The binder, a nanobody, covered a mostly helical face of a DUF1836 domain-containing protein from Brevibacillus, where aromatic and aliphatic side chains lay among charged ones. All structures and binding effects described here were computed, not measured.

Target: MSQEFTYYDWFLEQNLTSEQESKLNILLYLISDKLTHEKIVEDYDRKIRQTAPEFVHILDAPEITHELIITTLVANFQLTRESVSQMFEGMRNQGNFAKLAEFMKEYK

Starting binder: QVQLVESGGGLVQPGGSLRLSCAASGIIYKINFMGWYRQAPGKQRELVARSFSEEYMRYADSVKGRFTISRDNDKSTVYLQMNSLKPEDTAVYYCNIFYQGGDYFDFEHSWGQGTQVTVSS

Here is the predicted structure of the unmutated complex.
Amino acid sequence: MSQEFTYYDWFLEQNLTSEQESKLNILLYLISDKLTHEKIVEDYDRKIRQTAPEFVHILDAPEITHELIITTLVANFQLTRESVSQMFEGMRNQGNFAKLAEFMKEYK
Amino acid sequence: QVQLVESGGGLVQPGGSLRLSCAASGIIYKINFMGWYRQAPGKQRELVARSFSEEYMRYADSVKGRFTISRDNDKSTVYLQMNSLKPEDTAVYYCNIFYQGGDYFDFEHSWGQGTQVTVSS
């Protein structure tokens, strides 16, 4: 191919609702913070529990695993495992979410 | 809540130009992307242009080379320069932003009320 597939290309193809776009962004930043071992401020911990309870298992996980990330994305955004793999390839090509994209590179 | 105000629409002859502006007001910590959509009568709303950053833009195929999106993050404003306008560009144009409202994980969309663009001889 003469040009690389990007995360933005993937994002536009999904036709997500506005709510799904917001929730996806919340999830990706939450996972990124957990992978870098950033502490989540108490007010935001409470807000996630109240407004995005579907991500509490990410918030409470003692360790973030590849399968936890994939299953959360599949279940919450009506994605296939193939689509999730394409998303991370796009992130690697574009250079966004670098820690997350690198973490997922090791997964088959 | 963020409020969006579009301006710059109107009636123009084929081949003409218009510049749309959309100013956002309200509490904005960070803008993730800004864009323009349009909806012609009897059709679904479609993406025209979206700016993810000052360096990354995407355009609908039907407007590539004719339309240019730009943004001024300091003024929370997005622009659409529309050149070589055609009758098929006739639609209500809506601006949209995806932004962080002030809380660490508070990401939301806001939409303008729309501005009419009519291209007719």

Numbering runs sequentially along each chain, without an antibody scheme. Each mutant was compared with the template, the best design up to that point.

## R50S

Arg50 in the binder's CDR2 formed a salt bridge with target Glu21 and lay against Leu12. The predicted effect of R50S on binding was negative. No reliable pose emerged, perhaps because serine is too short and lacks the charge to hold Glu21.

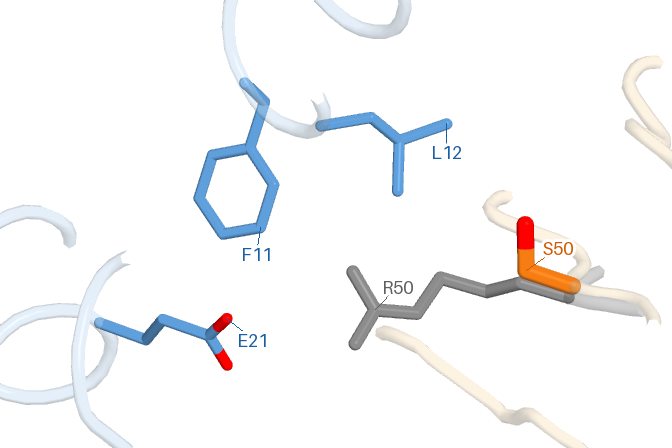
R50S on the template's pose near target Phe11, Leu12 and Glu21, with the old side chain gray, the new one orange and target residues blue. Dashes in these pictures mark polar contacts in a single prediction; a bond that most other predictions lack is treated as absent in the text.

## R50Y and R58F

Two aromatics replaced Arg50 and Arg58, which paired with target Glu21 and Asp9, respectively, and both touched Leu12. The mutant's modelled grip was far looser than before. Its placement was uncertain, and losing both salt bridges probably outweighed any added hydrophobic surface.

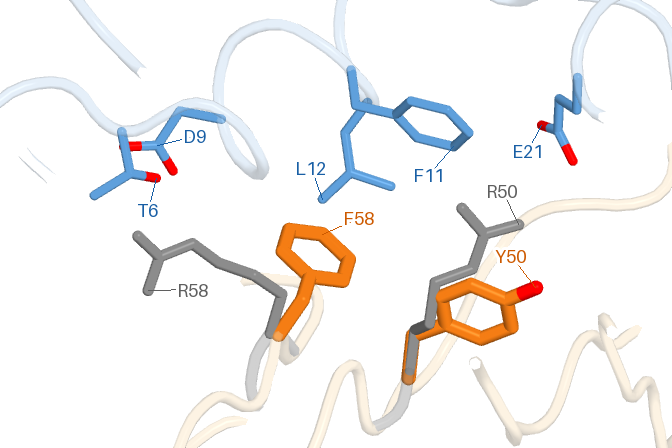
R50Y and R58F on the template's pose near target Asp9, Leu12 and Glu21.

## Y56F and F105N

Binder Tyr56 touched target Tyr8 and Gln94, while Phe105 in CDR3 nestled among Ile26, Tyr29, Leu30, Tyr44 and Ile48. Together, Y56F and F105N lowered predicted affinity, leaving no dependable pose. Small, polar asparagine seemed ill suited to that hydrophobic pocket, though the lost tyrosine hydroxyl may also have mattered.

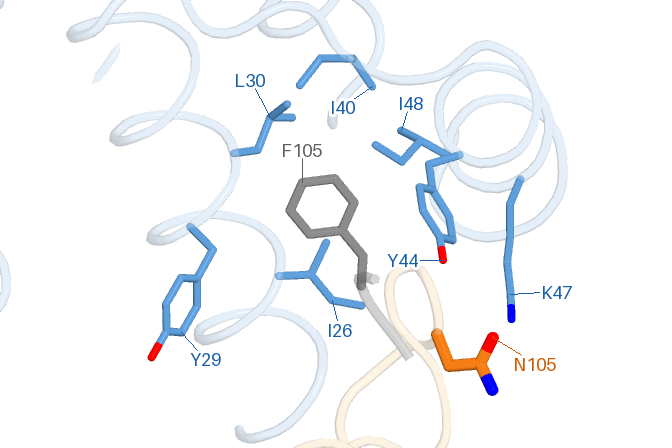
F105N on the template's pose amid target Ile26, Tyr29, Leu30, Tyr44 and Ile48.

## R50N and H109T

Like Arg50, binder His109 engaged target Glu21, through a hydrogen bond, and it also touched Ser18. The computed effect of R50N with H109T was negative. The complex could not be placed confidently, and both shorter side chains may have fallen short of Glu21.

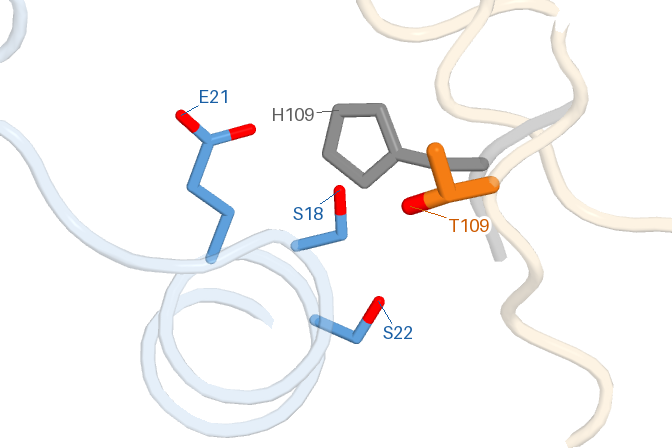
H109T on the template's pose near target Ser18, Glu21 and Ser22.

## D103G

Asp103 in CDR3 rested on target Tyr44 and formed a salt bridge with Lys47. With D103G, the predicted grip was far tighter, and this mutant became the template.

Gly103 only grazed Tyr44. Elsewhere, binder Phe33 gained contact with target Tyr8 and Phe52 with Phe11, while Leu47 and Arg50 left Leu12. Glycine's flexibility may have let the loop settle better, and binder Asp106 still paired with Lys47.

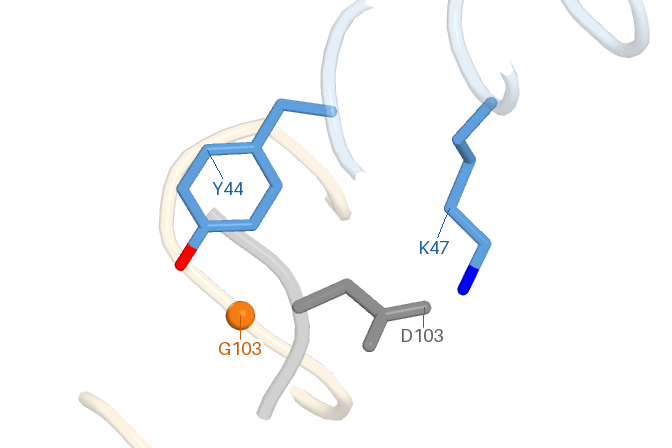
D103G beside target Tyr44 and Lys47.

## D106R and E108I

Binder Asp106 held that salt bridge to target Lys47, whereas Glu108 just brushed Ser22. D106R with E108I sharply lowered modelled affinity. Neither new residue kept a steady contact, and binder Phe33 lost target Tyr8. Placing a positive charge near Lys47 was a plausible cause, though it was not tested separately.

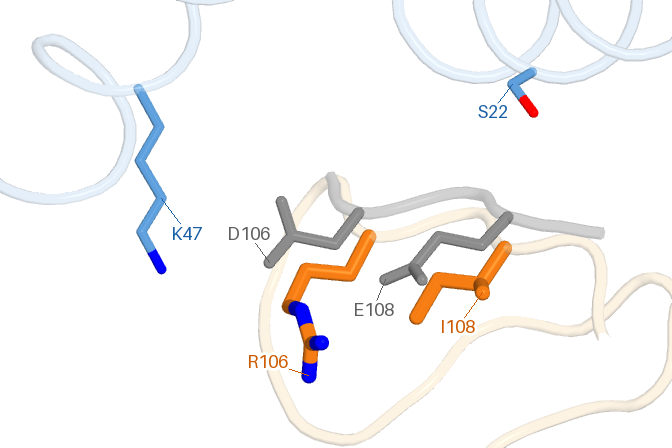
D106R and E108I near target Lys47 and Ser22.

## F52I and E108T

Phe52 in CDR2 covered target Tyr8, Phe11 and Leu12, and Glu108 lay at the edge of Ser22. The predicted effect of F52I with E108T was strongly negative. Ile52 touched only target Thr6 and Tyr8, and Thr108 found no stable partner. The binder shifted, breaking its Arg50 bridge to Glu21. Branching close to the backbone may have made isoleucine an awkward fit.

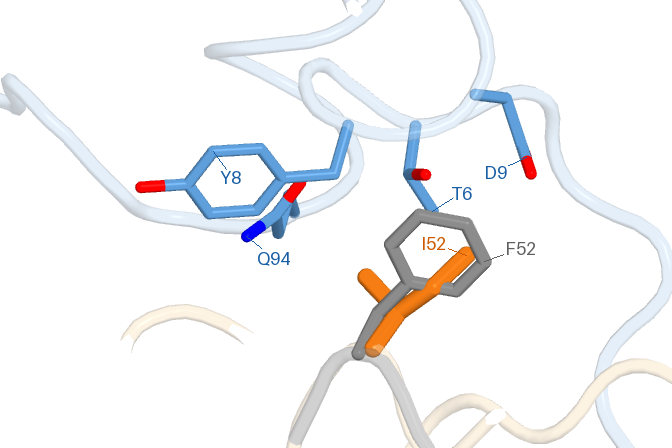
F52I near target Thr6, Tyr8 and Asp9, with the template laid onto the new pose.

## N32S

Asn32 in CDR1 made only glancing contact with target Tyr29. The N32S mutant's computed grip was far looser, with no trustworthy pose. So slight a contact did not explain the loss.

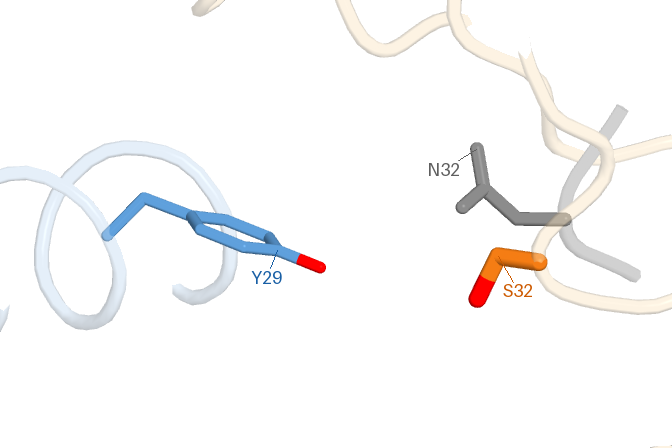
N32S near target Tyr29.

## F52L

Leucine replaced binder Phe52, the ring spanning target Tyr8, Phe11 and Leu12. F52L greatly lowered predicted affinity. Leu52 kept Tyr8 and made a backbone hydrogen bond to Gln94, while binder Tyr56 reached Thr6. Losing Phe11 and Leu12 was the likely cost in this setting.

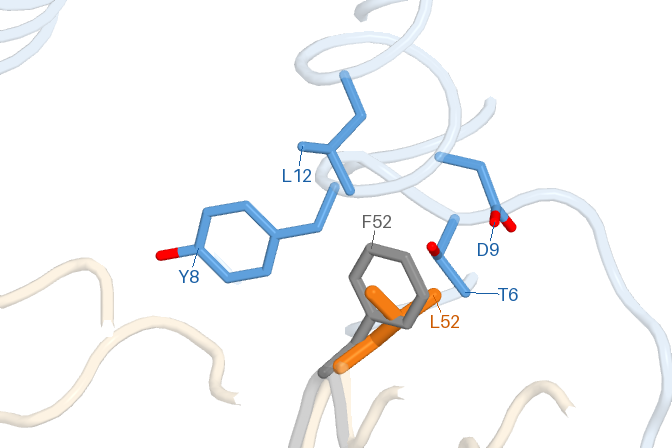
F52L near target Thr6, Tyr8 and Leu12, with the template laid onto the new pose.

## F52L and Y104R

F52L was next paired with a mutation of binder Tyr104, which lay against target Tyr29 and Tyr44 and hydrogen-bonded to Asp33. The modelled effect was positive, and both mutations entered the template.

Arg104 kept both tyrosine contacts and formed a salt bridge with Asp33. Leu52 now reached Tyr8, Phe11 and Leu12, and binder Tyr56 and His109 gained hydrogen bonds to target Thr6 and the Ser18 backbone. Since F52L alone had fared badly, Y104R made the difference, perhaps by anchoring a pose in which leucine fitted.

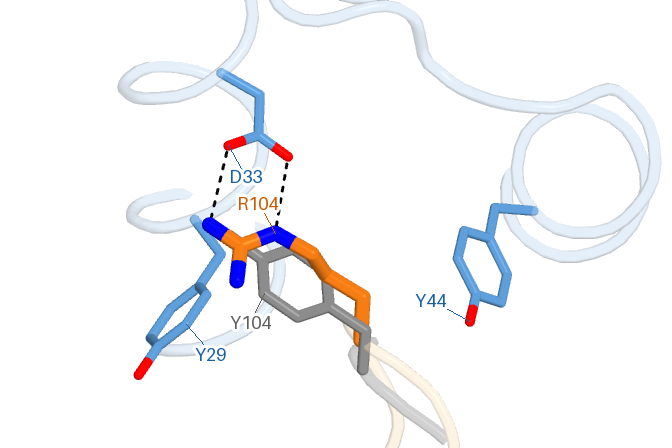
Y104R among target Tyr29, Asp33 and Tyr44.

## R50N

Binder Arg50, now engaging only target Glu21, became asparagine with no accompanying mutation. The predicted grip was much looser. Asn50 had no lasting contact, the pose shifted, and binder Leu52 slipped off target Phe11 and Leu12. This suggested that the salt bridge helped position CDR2.

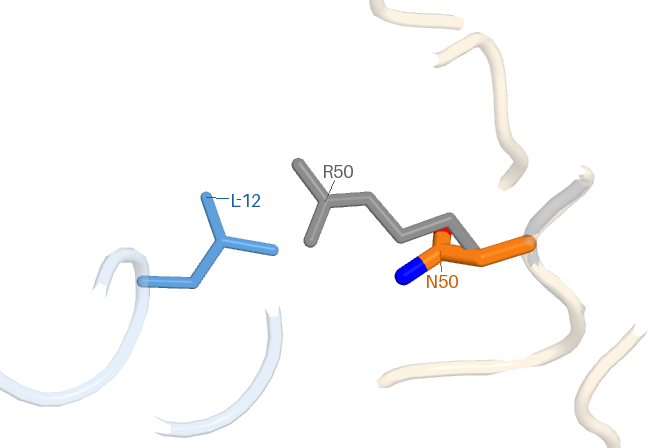
R50N near target Leu12, with the template laid onto the new pose.

## F107I

Phe107 in CDR3 lay along target Ser22, Asn25, Ile26 and Tyr29, its backbone hydrogen-bonded to Ser22. F107I steeply lowered computed affinity and left the pose unresolved. Hydrophobicity alone was apparently insufficient where a broad, flat ring had covered the helix.

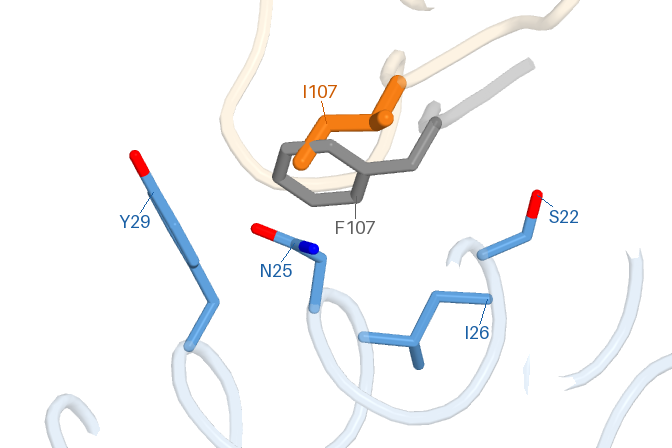
F107I on the template's pose near target Ser22, Asn25, Ile26 and Tyr29.

## F105H and H109L

Binder Phe105 filled the hydrophobic pocket, and His109 hydrogen-bonded to target Glu21 and the Ser18 backbone. The predicted effect of F105H with H109L was strongly negative. His105 kept Tyr29 and Tyr44 and bonded to Asp33, but lost Ile26, Leu30 and Ile48. Leu109 touched Ser18 and Glu19 without either hydrogen bond. Each side chain seemed mismatched in polarity to its site, and new hydrogen bonds elsewhere did not compensate.

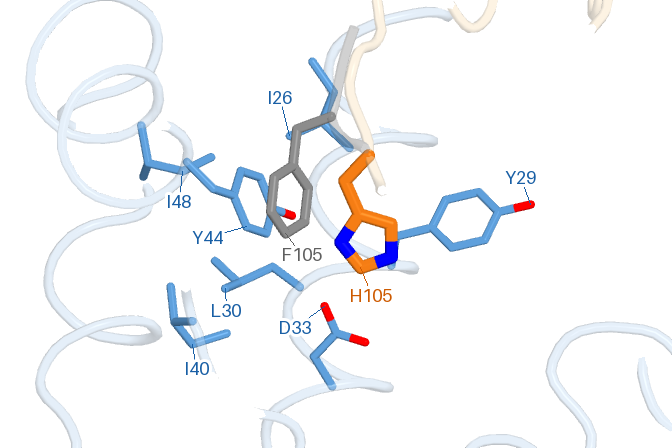
F105H amid target Ile26, Tyr29, Leu30, Asp33, Tyr44 and Ile48.

## S53F and R58Y

Binder Ser53 skimmed target Tyr8, while Arg58 rested on Leu12 and hydrogen-bonded to its backbone. With S53F and R58Y, the modelled grip was far looser. The new rings met Tyr8 and Leu12, respectively, but the hydrogen bond vanished and binder Leu52 lost target Phe11. The added bulk may have disturbed CDR2's fit.

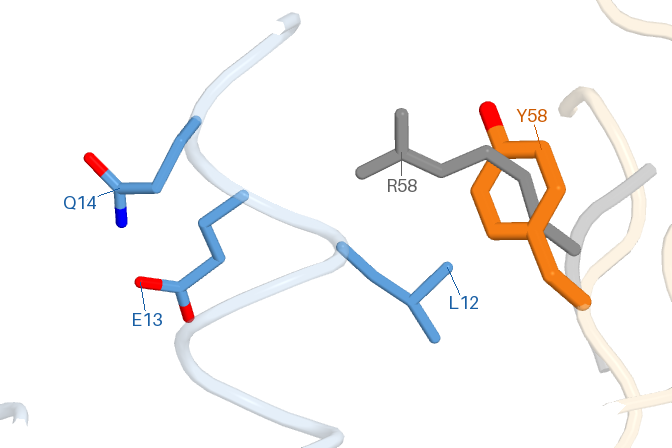
R58Y beside target Leu12, Glu13 and Gln14.

## N32F and F33Y

In CDR1, Asn32 had no consistent partner, and Phe33 touched target Tyr8 and Phe11. N32F with F33Y raised predicted affinity, giving a new template.

Phe32 lightly touched target Asn25 and Tyr29. Tyr33 kept Phe11 and traded Tyr8 for a hydrogen bond to Glu21, while binder His109 lost its bond to the Ser18 backbone. Tyrosine plausibly suited this border between nonpolar and acidic surface, although neither mutation was tested alone.

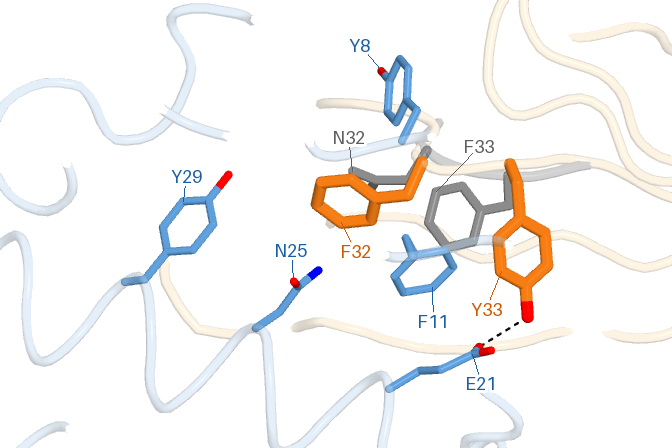
N32F and F33Y near target Tyr8, Phe11, Glu21, Asn25 and Tyr29.

## F32V and G103A

Binder Phe32 brushed target Asn25 and Tyr29, and Gly103 grazed Tyr44. The computed effect of F32V with G103A was negative. Val32 made no steady contact, and Ala103 still only grazed Tyr44. Such faint contacts explained little, though alanine may have restricted the loop.

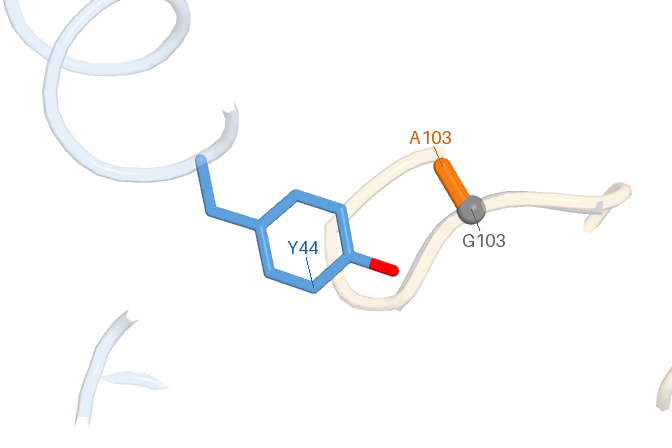
G103A beside target Tyr44.

## The best design and what the target favored

The best design carried N32F, F33Y, F52L, D103G and Y104R. It was predicted to bind far better than the starting nanobody, with a confidently modelled interface.

Final binder: QVQLVESGGGLVQPGGSLRLSCAASGIIYKIFYMGWYRQAPGKQRELVARSLSEEYMRYADSVKGRFTISRDNDKSTVYLQMNSLKPEDTAVYYCNIFYQGGGRFDFEHSWGQGTQVTVSS

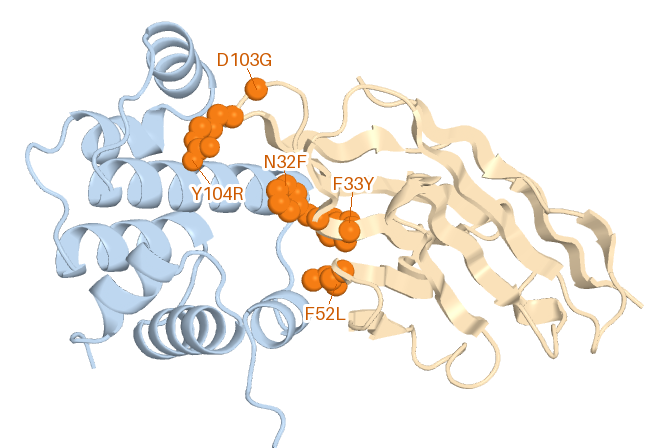
The final complex, with the target pale blue, the binder pale orange and side chains that differ from the start as orange spheres.

The predictions favored two hydrophobic anchors. In CDR3, phenylalanine at 105 filled the pocket of target Tyr29, Leu30, Tyr44 and Ile48, and another at 107 covered the helix from Ser22 to Tyr29. In CDR2, position 52 needed a nonpolar side chain spanning target Tyr8, Phe11 and Leu12, which leucine supplied only alongside Arg104.

Around these anchors, the models favored arginines at binder positions 50, 58 and 104, facing target Glu21, Asp9 and Asp33. Binder Tyr33 and His109 added hydrogen bonds to Glu21, and glycine suited position 103.

The predictions argued against replacing Arg50, putting isoleucine at 107 or placing serine at 32. Less certainly, since these came in pairs, they disfavored polar residues at 105, aromatics at 58, a positive charge at 106 and the loss of His109.